Designing a minibinder against a Bacteroidales response regulatory domain

An exposed phenylalanine, projecting from a helix, is the landmark of this site on the target, a response regulatory domain-containing protein from Bacteroidales. Beside it lie a pair of aspartates and further hydrophobic side chains, while nearby loops present another phenylalanine and a proline. The binder is a 64-residue miniprotein that meets this surface with two helices. All structures and binding outcomes here are computed, reflecting a model's judgement of the interface rather than any measurement.

Target sequence: MEAAPNWSGKIILVVEDDKFTSFIIQNFLQKTQATIYSASNGEQAVELALKHQPDVILMDIKMPGISGIEATQRIREYMPNTIIIAQTAFVSETDKANAINAGCNEFITKPLSSEKVLGTIARYL

Starting design: MSSEEEEFRRAFDASIDQYDKELREEYKEEGFSEEEIRRKIDKFRKQFYKVFEELLEDMEEREQ

Here is the predicted structure of the unmutated complex.
């Protein structure tokens, strides 16, 4: 088994309203030494992004309240270069277009294996 | 241990059931037939179980 990447000094924000999915993602990131923040809704995602200036945001686009699309738009008003990776269980062409137009760098599908999480993030770190 | 394992399984069950519900809503809005929706949901559930197995293996490995 290849060793996990070393992202010491990097900050990753996980935005996910489903607690189990959030736990899965954080578990896969645990070996990387990255500093991990977790948000369970779009408002919290914006707050933590602005406060902590993460290097990468894993953004669930389908959330109650403000969506990941709106959260992305708000974050982009202040952070034009932060890497934002959209995640969703349902993939429609409309959602892809909305995510890209809002400023997401990439779009991945749930469920998220360690290979998807680590492999996708590694392209930007 | 048994209490923690039971809580973990409940979290998995709740999570997959919620995705199931949300995906069915989305597929209905897109106009997929009930049979197509059932097949898509079955595929999603199988994939989610595989991720759950990966998680369990990671947790077991760390305990060694």
């Amino acid at each position: 088994m290849e060793a996990a990447p070393n992202w010491s000094g990097k900050i990753i924000l996980v935005v996910e309203d489903d607690k189990f999915t959030s736990f899965i993602i954080q578990n896969f990131l645990q070996k990387t030494q990255a500093t991990i923040y977790s948000a369970s809704n779009g408002e919290q995602a914006v707050e933590l992004a602005l406060k902590h200036q993460p290097d990468v945001i894993l953004m669930d686009i389908k959330m109650p309240g403000i969506s990941g699309i709106e959260a992305t738009q708000r974050i982009r008003e202040y952070m034009p270069n932060t890497i934002i990776i959209a995640q969703t269980a349902f993939v429609s062409e409309t959602d892809k277009a909305n995510a890209i137009n809002a400023g997401c760098n990439e779009f991945i599908t749930k469920p998220l294996s360690s290979e998807k999480v680590l492999g996708t993030i590694a392209r930007y770190l | 241990m048994s209490s923690e394992e039971e809580e973990f399984r409940r979290a998995f069950d709740a999570s997959i059931d919620q995705y199931d519900k949300e995906l069915r809503e989305e597929y209905k809005e897109e106009g997929f037939s009930e049979e197509e929706i059932r097949r898509k949901i079955d595929k999603f559930r199988k994939q989610f179980y595989k991720v759950f197995e990966e998680l369990l293996e990671d947790m077991e490995e760390r305990e060694q």

The landmark is target Phe20. In the starting model, the binder's first helix runs past it toward target Ala89 and Phe90, while the second passes over target Pro111 and continues toward target Asn27 and Lys31. Each round mutates the best design so far, and residues belong to the binder unless marked as the target's.

Round 1. Y19K/F44W/F52L gives a large predicted loss against the starting design. Tyr19 originally lies against target Asp18, Ala89 and Lys110 and hydrogen bonds to target Thr21 and Lys110. Phe44 meets target Ala89 and Pro111, and Phe52 meets target Phe20. The mutant cannot be placed reliably on the target, so its contacts are unknown, and no single aromatic replacement can be blamed.

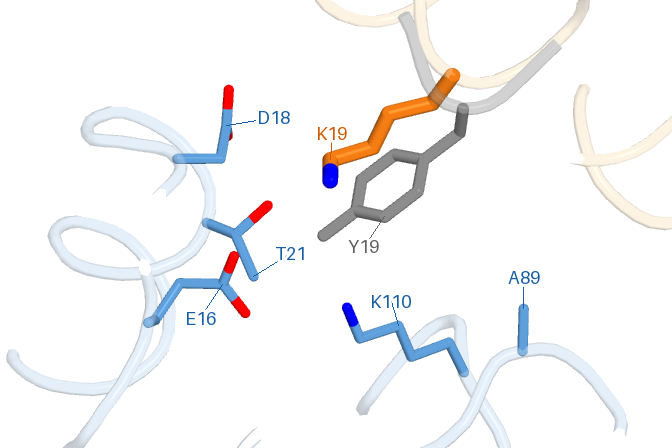
Y19K, with the old side chain in gray, the new one in orange, and target Glu16, Asp18, Thr21, Ala89 and Lys110 in blue. Throughout, dashed lines are the polar contacts of just the one model drawn; a bond that most other predictions lack is treated as absent in the text.

Round 2. With F8M/E30V/F44I, the binder is predicted to bind far more weakly. Before mutation, Phe8 rests on target Phe20 and Phe23, Glu30 on target Phe90, and Phe44 on target Ala89 and Pro111. No dependable arrangement emerges afterward. Losing two flat rings may spoil the fit, although these mutations are not tested separately.

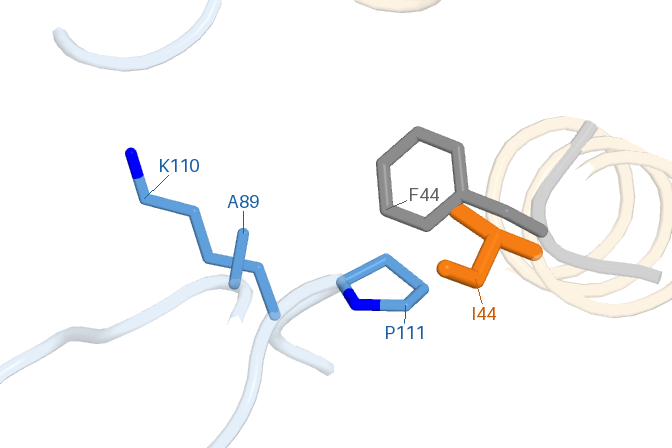
F44I beside target Ala89, Lys110 and Pro111.

Round 3. The single mutation F48Q brings a large predicted loss. Phe48, in the second helix, sits against target Pro111, and the glutamine version has no trustworthy docked structure. Aromatic rings pair well with proline, so the starting design, with its particular set of neighbouring side chains, may depend on that nonpolar contact.

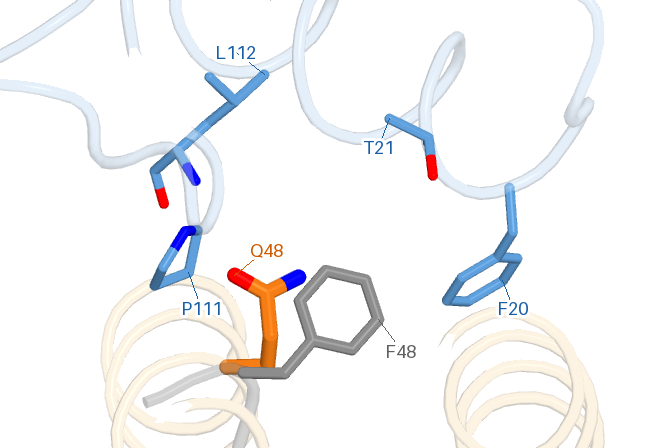
F48Q with target Phe20, Thr21, Pro111 and Leu112.

Round 4. S15A/E61L/R62A is predicted to bind much more weakly. Ser15 hydrogen bonds to target Asp18 and touches target Phe20. Near the binder's end, Glu61 forms a salt bridge with target Lys31, and Arg62 hydrogen bonds to target Asn27. The nonpolar replacements cannot make these polar links, a plausible cause, but the mutant's placement is too uncertain to check.

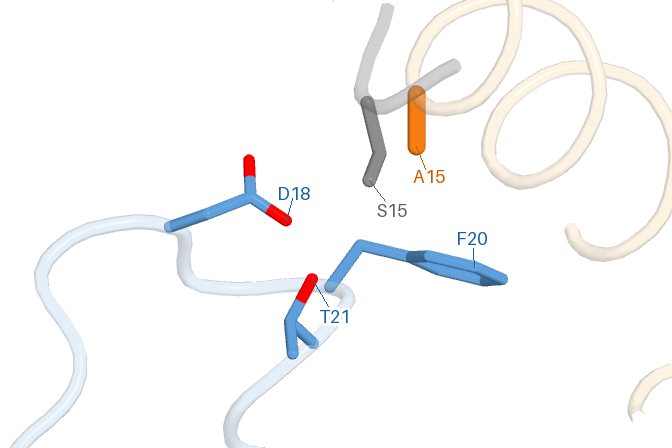
S15A near target Asp18, Phe20 and Thr21.

Round 5. Y27F/E30K produces a predicted loss. Tyr27 and Glu30, late in the first helix, both lean on target Phe90. Afterward, Phe27 makes no lasting contact, and Lys30 only grazes target Phe90 and Ser92. Poorer coverage of this loop probably matters, whether it stems from the missing hydroxyl, the reversed charge or both.

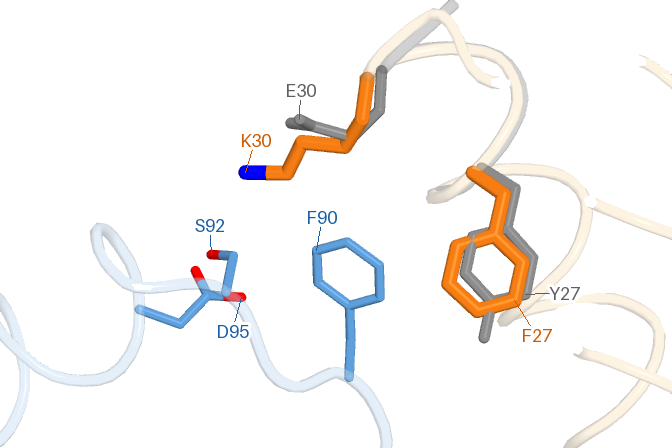
Y27F/E30K alongside target Phe90, Ser92 and Asp95.

Round 6. For Y19W/Q47E, the predicted loss is large. Tryptophan is bulkier than Tyr19 and lacks its hydroxyl for bonding to target Thr21 and Lys110, while glutamate puts a charge where Gln47 touches target Pro111. Either could be unfavourable, and the model offers no credible complex to distinguish them.

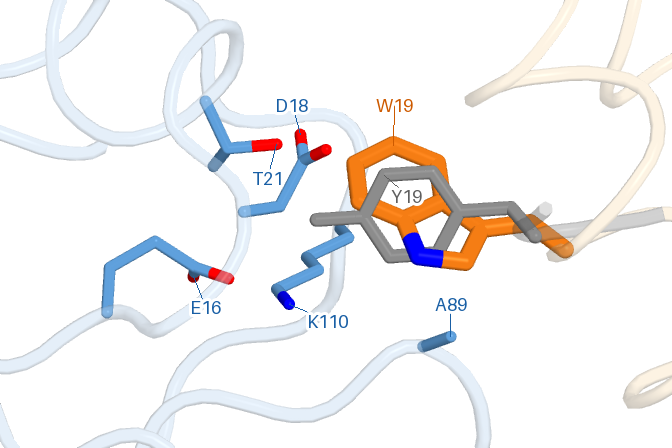
Y19W among target Glu16, Asp18, Thr21, Ala89 and Lys110.

Round 7. Y19Q alone is predicted to bind far more weakly. The binder again finds no well-defined position, and this time Tyr19 is the only residue changed. Glutamine can hydrogen bond, so polarity alone seems insufficient: the space between target Asp18, Ala89 and Lys110 appears to need the reach and flat surface of the ring. The starting design remains the best design so far.

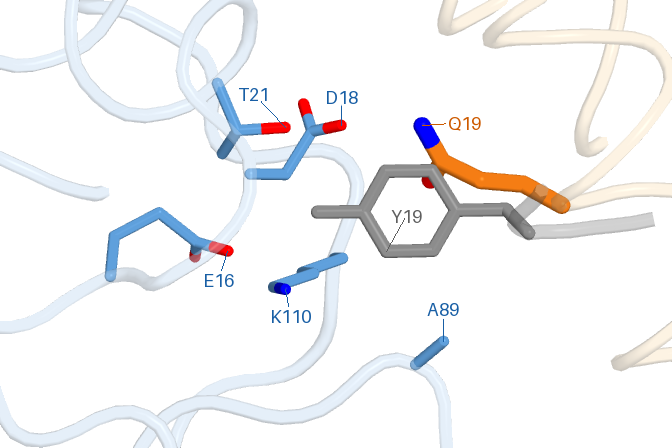
Y19Q among target Glu16, Asp18, Thr21, Ala89 and Lys110.

Round 8. A11L/Q18R gives a predicted gain. In the first helix, Ala11 touches only target Phe20, whereas the longer Leu11 also reaches target Lys19. Gln18 has no persistent partner, but Arg18 forms salt bridges with target Asp17 and Asp18. Elsewhere, Val51 loses touch with target Phe28. Added nonpolar surface and complementary charge are both reasonable explanations, and both mutations are carried forward.

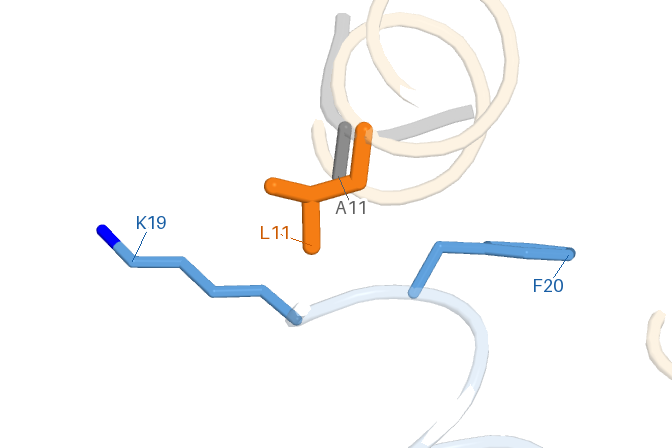
A11L next to target Lys19 and Phe20.

Round 9. R18H/Y19F is predicted to bind more weakly than the round 8 design. His18 gives up the salt bridges to target Asp17 and Asp18. Phe19 keeps its ring against target Asp18, Ala89 and Lys110 but lacks the hydrogen bonds to target Thr21 and Lys110. Polar contacts vanish at both positions, so this round alone cannot say which matters.

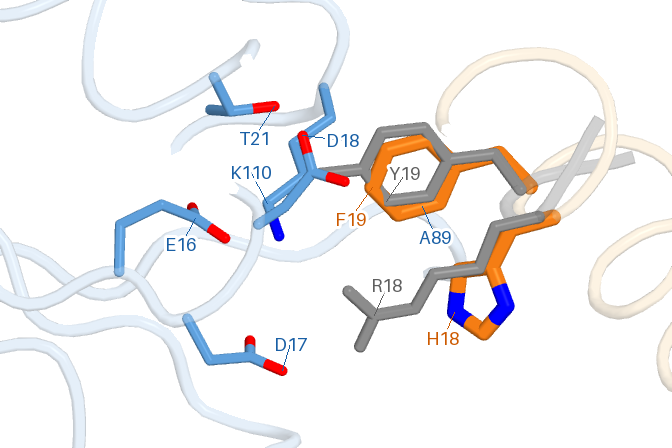
R18H/Y19F with target Asp17, Asp18, Thr21, Ala89 and Lys110.

Round 10. L11F/E26Q results in a predicted loss. Phe11 touches target Lys19 and Phe20, just as leucine does. Gln26 stays against target Phe90 but, being neutral, loses the salt bridge that Glu26 makes with target Lys62. The cause could be that missing charge or the fit of a larger, stiffer side chain at position 11.

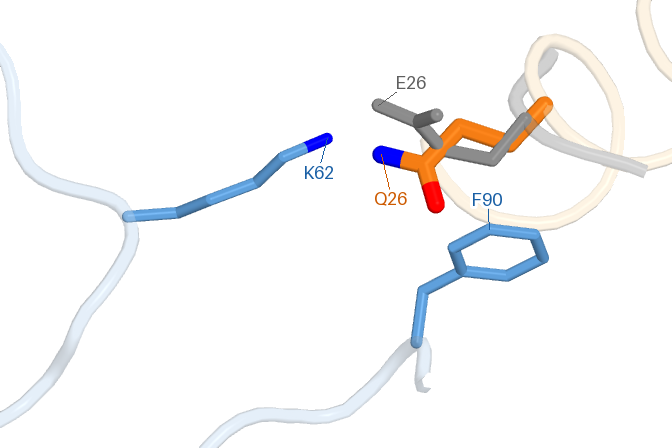
E26Q beside target Lys62 and Phe90.

Round 11. E26Q by itself leaves predicted binding about the same, and is not kept. The salt bridge to target Lys62 again disappears while contact with target Phe90 persists, so the bridge seems dispensable. This points to L11F, alone or in combination, as the problem in round 10, though its unchanged partners do not explain why.

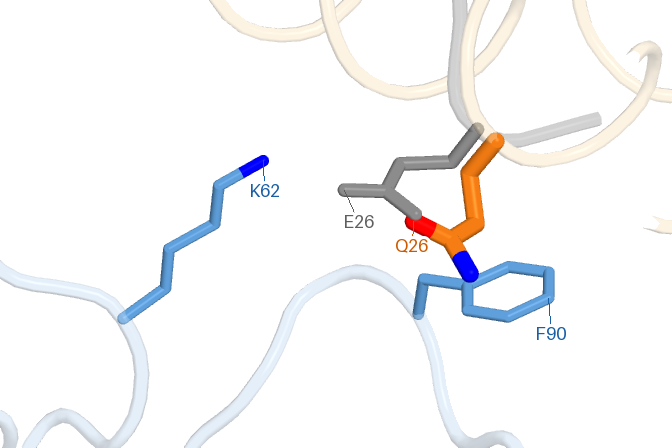
E26Q with target Lys62 and Phe90.

Round 12. F12L/V51R/E61D leads to a large predicted loss. Leu12 still meets target Phe20. Arg51 retains valine's contact with target Ser113 but not with target Pro111, and the shorter Asp61 no longer pairs with target Lys31. The disturbance spreads: Tyr19 leaves target Ala89, Glu54 loses its contact with target Phe28 and a hydrogen bond to target Ser114, and Glu26 approaches the like-charged target Asp95. A long, charged residue at a largely nonpolar spot may displace the binder, but its effect is not isolated.

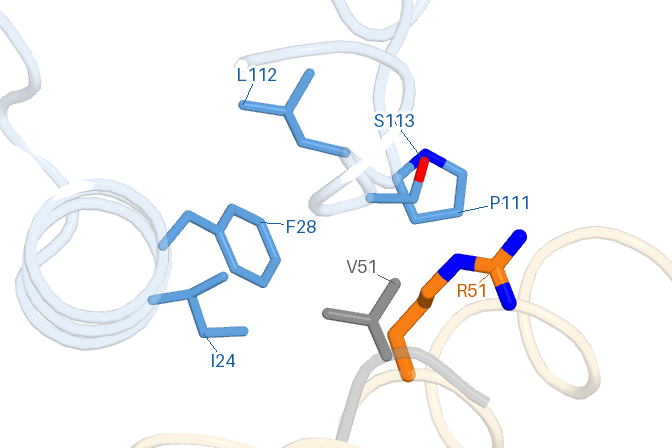
V51R near target Ile24, Phe28, Pro111, Leu112 and Ser113.

Round 13. The Y19E/E26F/E61I variant is predicted to bind much more weakly. It removes the Tyr19 ring and the charges that pair with target Lys62 and Lys31, and its bound position is unresolved. Glutamate near target Asp18 could be repelled, and round 7 suggests that losing the ring is damaging enough. Little can be concluded about the other two mutations.

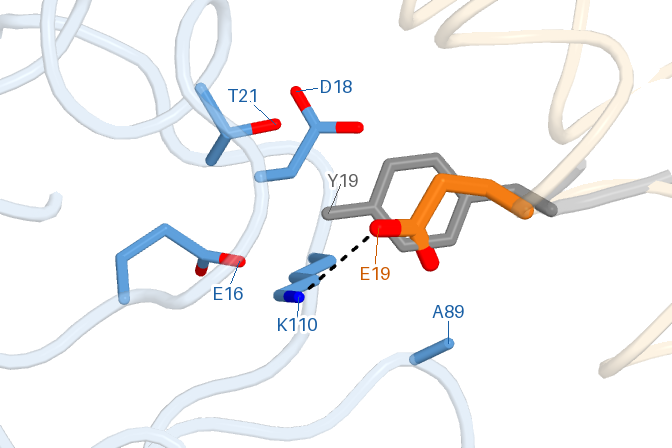
Y19E among target Glu16, Asp18, Thr21, Ala89 and Lys110.

Round 14. R18N makes essentially no difference to predicted binding, so Arg18 stays. Asn18 has no stable contact, meaning that the salt bridges to target Asp17 and Asp18 go without evident cost, perhaps because water competes well for such charges. By inference, A11L is the likelier source of the gain in round 8, and Y19F of the loss in round 9.

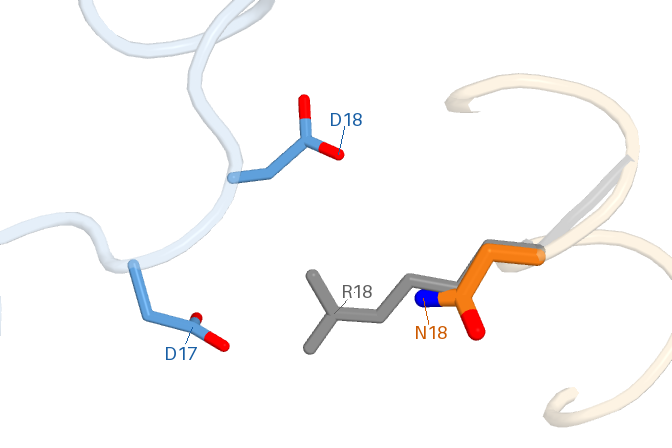
R18N beside target Asp17 and Asp18.

Round 15. With L55V, the binder is predicted to bind more tightly. Leu55, in the second helix, contacts target Phe20, Phe23, Ile24 and Asn27; Val55 trades target Phe20 for target Phe28 and keeps the rest. Meanwhile, Phe8 gains contact with target Phe20 and Ile24, and Met59 with target Phe23. The smaller side chain seems to let its neighbours settle onto the target helix. Val55 joins the best design so far.

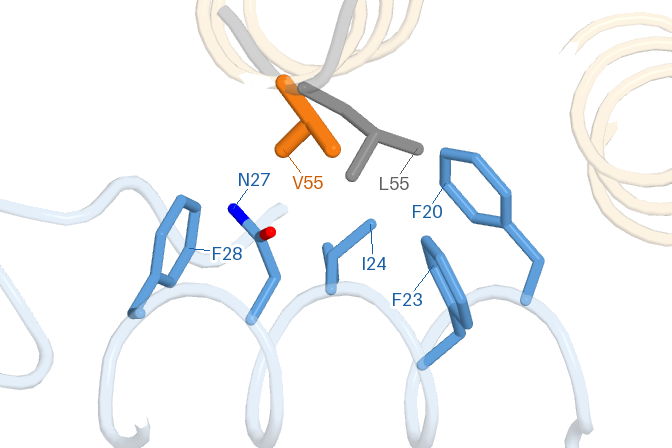
L55V with target Phe20, Phe23, Ile24, Asn27 and Phe28.

Round 16. F12W/S15R causes a large predicted loss. Phe12 and Ser15 both border target Phe20, and the serine also hydrogen bonds to target Asp18. Both replacements are larger, so crowding around the target's ring is a sensible guess, but there is no reliable model of the mutant complex to confirm it.

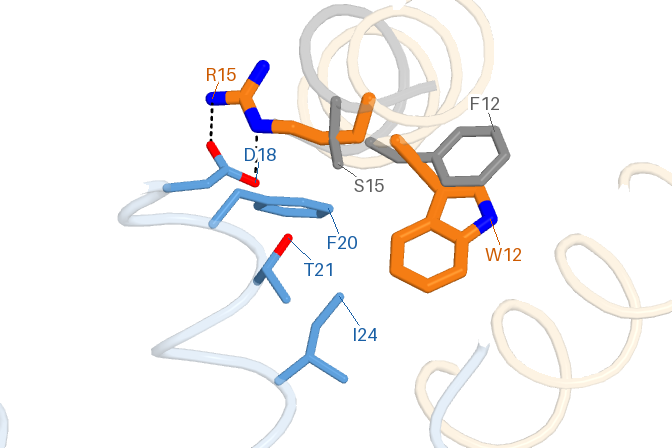
F12W/S15R near target Asp18, Phe20, Thr21 and Ile24.

Round 17. E26F/F48Q/V51I yields a predicted gain, and all three mutations are kept. Phe26 gives up the salt bridge to target Lys62 and lies against target Phe90 and Val91. Gln48 keeps target Pro111 but loses target Phe20, while Ile51 keeps target Pro111 and Ser113 but loses target Leu112. Tyr19 and Glu22 now reach target Phe90 as Tyr27 leaves it. Tyr19 also drops its hydrogen bond to target Thr21 and its packing against target Lys110, though it still hydrogen bonds to that lysine. Better nonpolar coverage of the loop may outweigh these losses, but no mutation earns the credit alone. Notice that F48Q, so costly in round 3, is tolerated in this different setting.

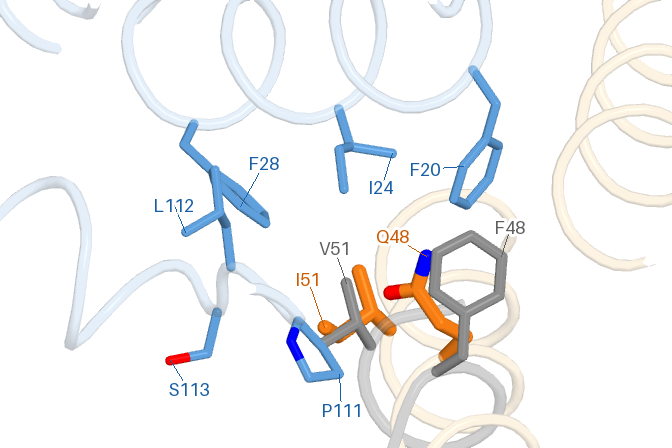
F48Q/V51I with target Phe20, Ile24, Phe28, Pro111, Leu112 and Ser113.

Round 18. After F12H/F52Y, predicted binding is roughly unchanged, and the pair is not adopted. His12 and Tyr52 both touch target Phe20, as the phenylalanines do, and Gln48 now reaches it too. These positions apparently accept more polar rings of similar size.

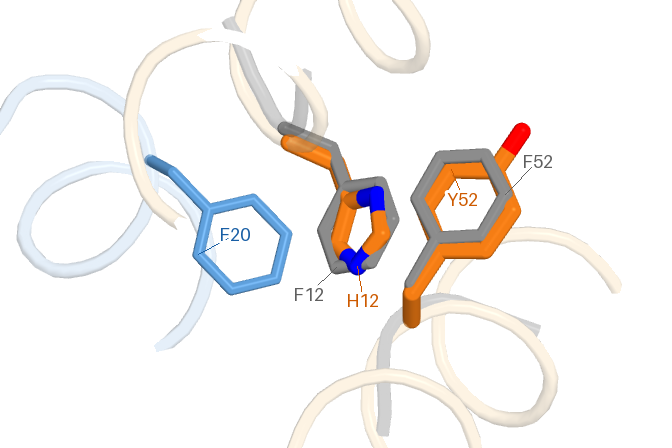
F12H/F52Y around target Phe20.

Round 19. F8A is predicted to bind more weakly. Phe8, early in the first helix, spans target Phe20, Phe23 and Ile24, whereas alanine reaches only target Phe23. A new hydrogen bond from Arg62 to target Gln30 evidently does not make up for uncovering this hydrophobic patch, so Phe8 is retained.

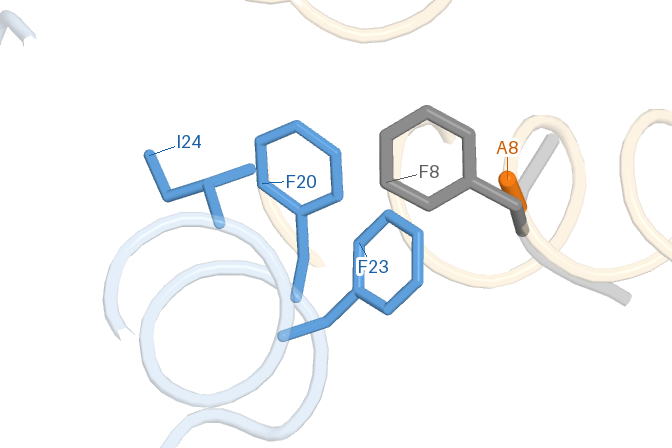
F8A next to target Phe20, Phe23 and Ile24.

The best design overall comes from round 17. It carries A11L/Q18R/E26F/F48Q/V51I/L55V, has a confidently modelled interface, and is predicted to bind far more tightly than the starting design.

Final design: MSSEEEEFRRLFDASIDRYDKELREFYKEEGFSEEEIRRKIDKFRKQQYKIFEEVLEDMEEREQ

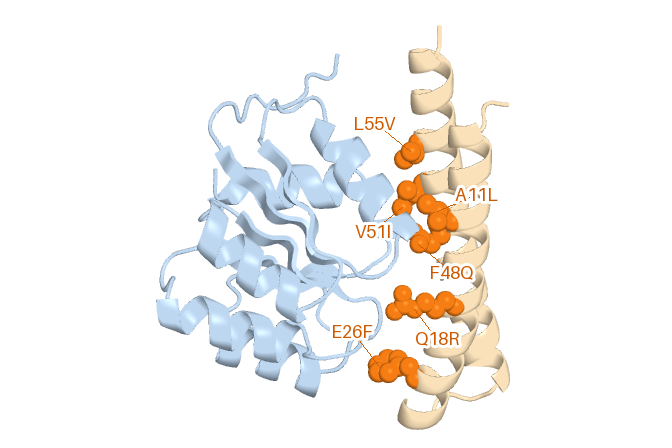
The final complex, with the target in pale blue, the binder in pale orange, and side chains that differ from the start as orange spheres.

What the predictions favor for this target is, first, a closely fitted hydrophobic cover for its Phe20, Phe23 and Ile24. That means a large side chain such as phenylalanine at binder position 8, leucine at 11, modest rings at 12 and 52, and valine in preference to leucine at 55. Small, polar Ser15 sits at the edge, bonded to target Asp18. More bulk is no sure improvement here, as the variants containing Phe11 or Trp12 with Arg15 suggest.

The predictions also favor tyrosine at position 19, with its ring between target Asp18 and Ala89 and a hydrogen bond to target Lys110; every variant replacing it fares worse. Target Phe90 is best kept covered, as it is by Tyr19, Glu22, Leu23 and Phe26. Around target Pro111, the favored design uses Phe44 and a branched nonpolar residue at 51, while the choice at 48 depends on context.

The salt bridges from positions 18 and 26 appear optional. The changes to avoid are those that remove the Tyr19 ring or uncover the target's phenylalanines and, less certainly, those that crowd target Phe20, put a charge beside target Pro111, or strip the polar side chains from positions 15, 61 and 62 together.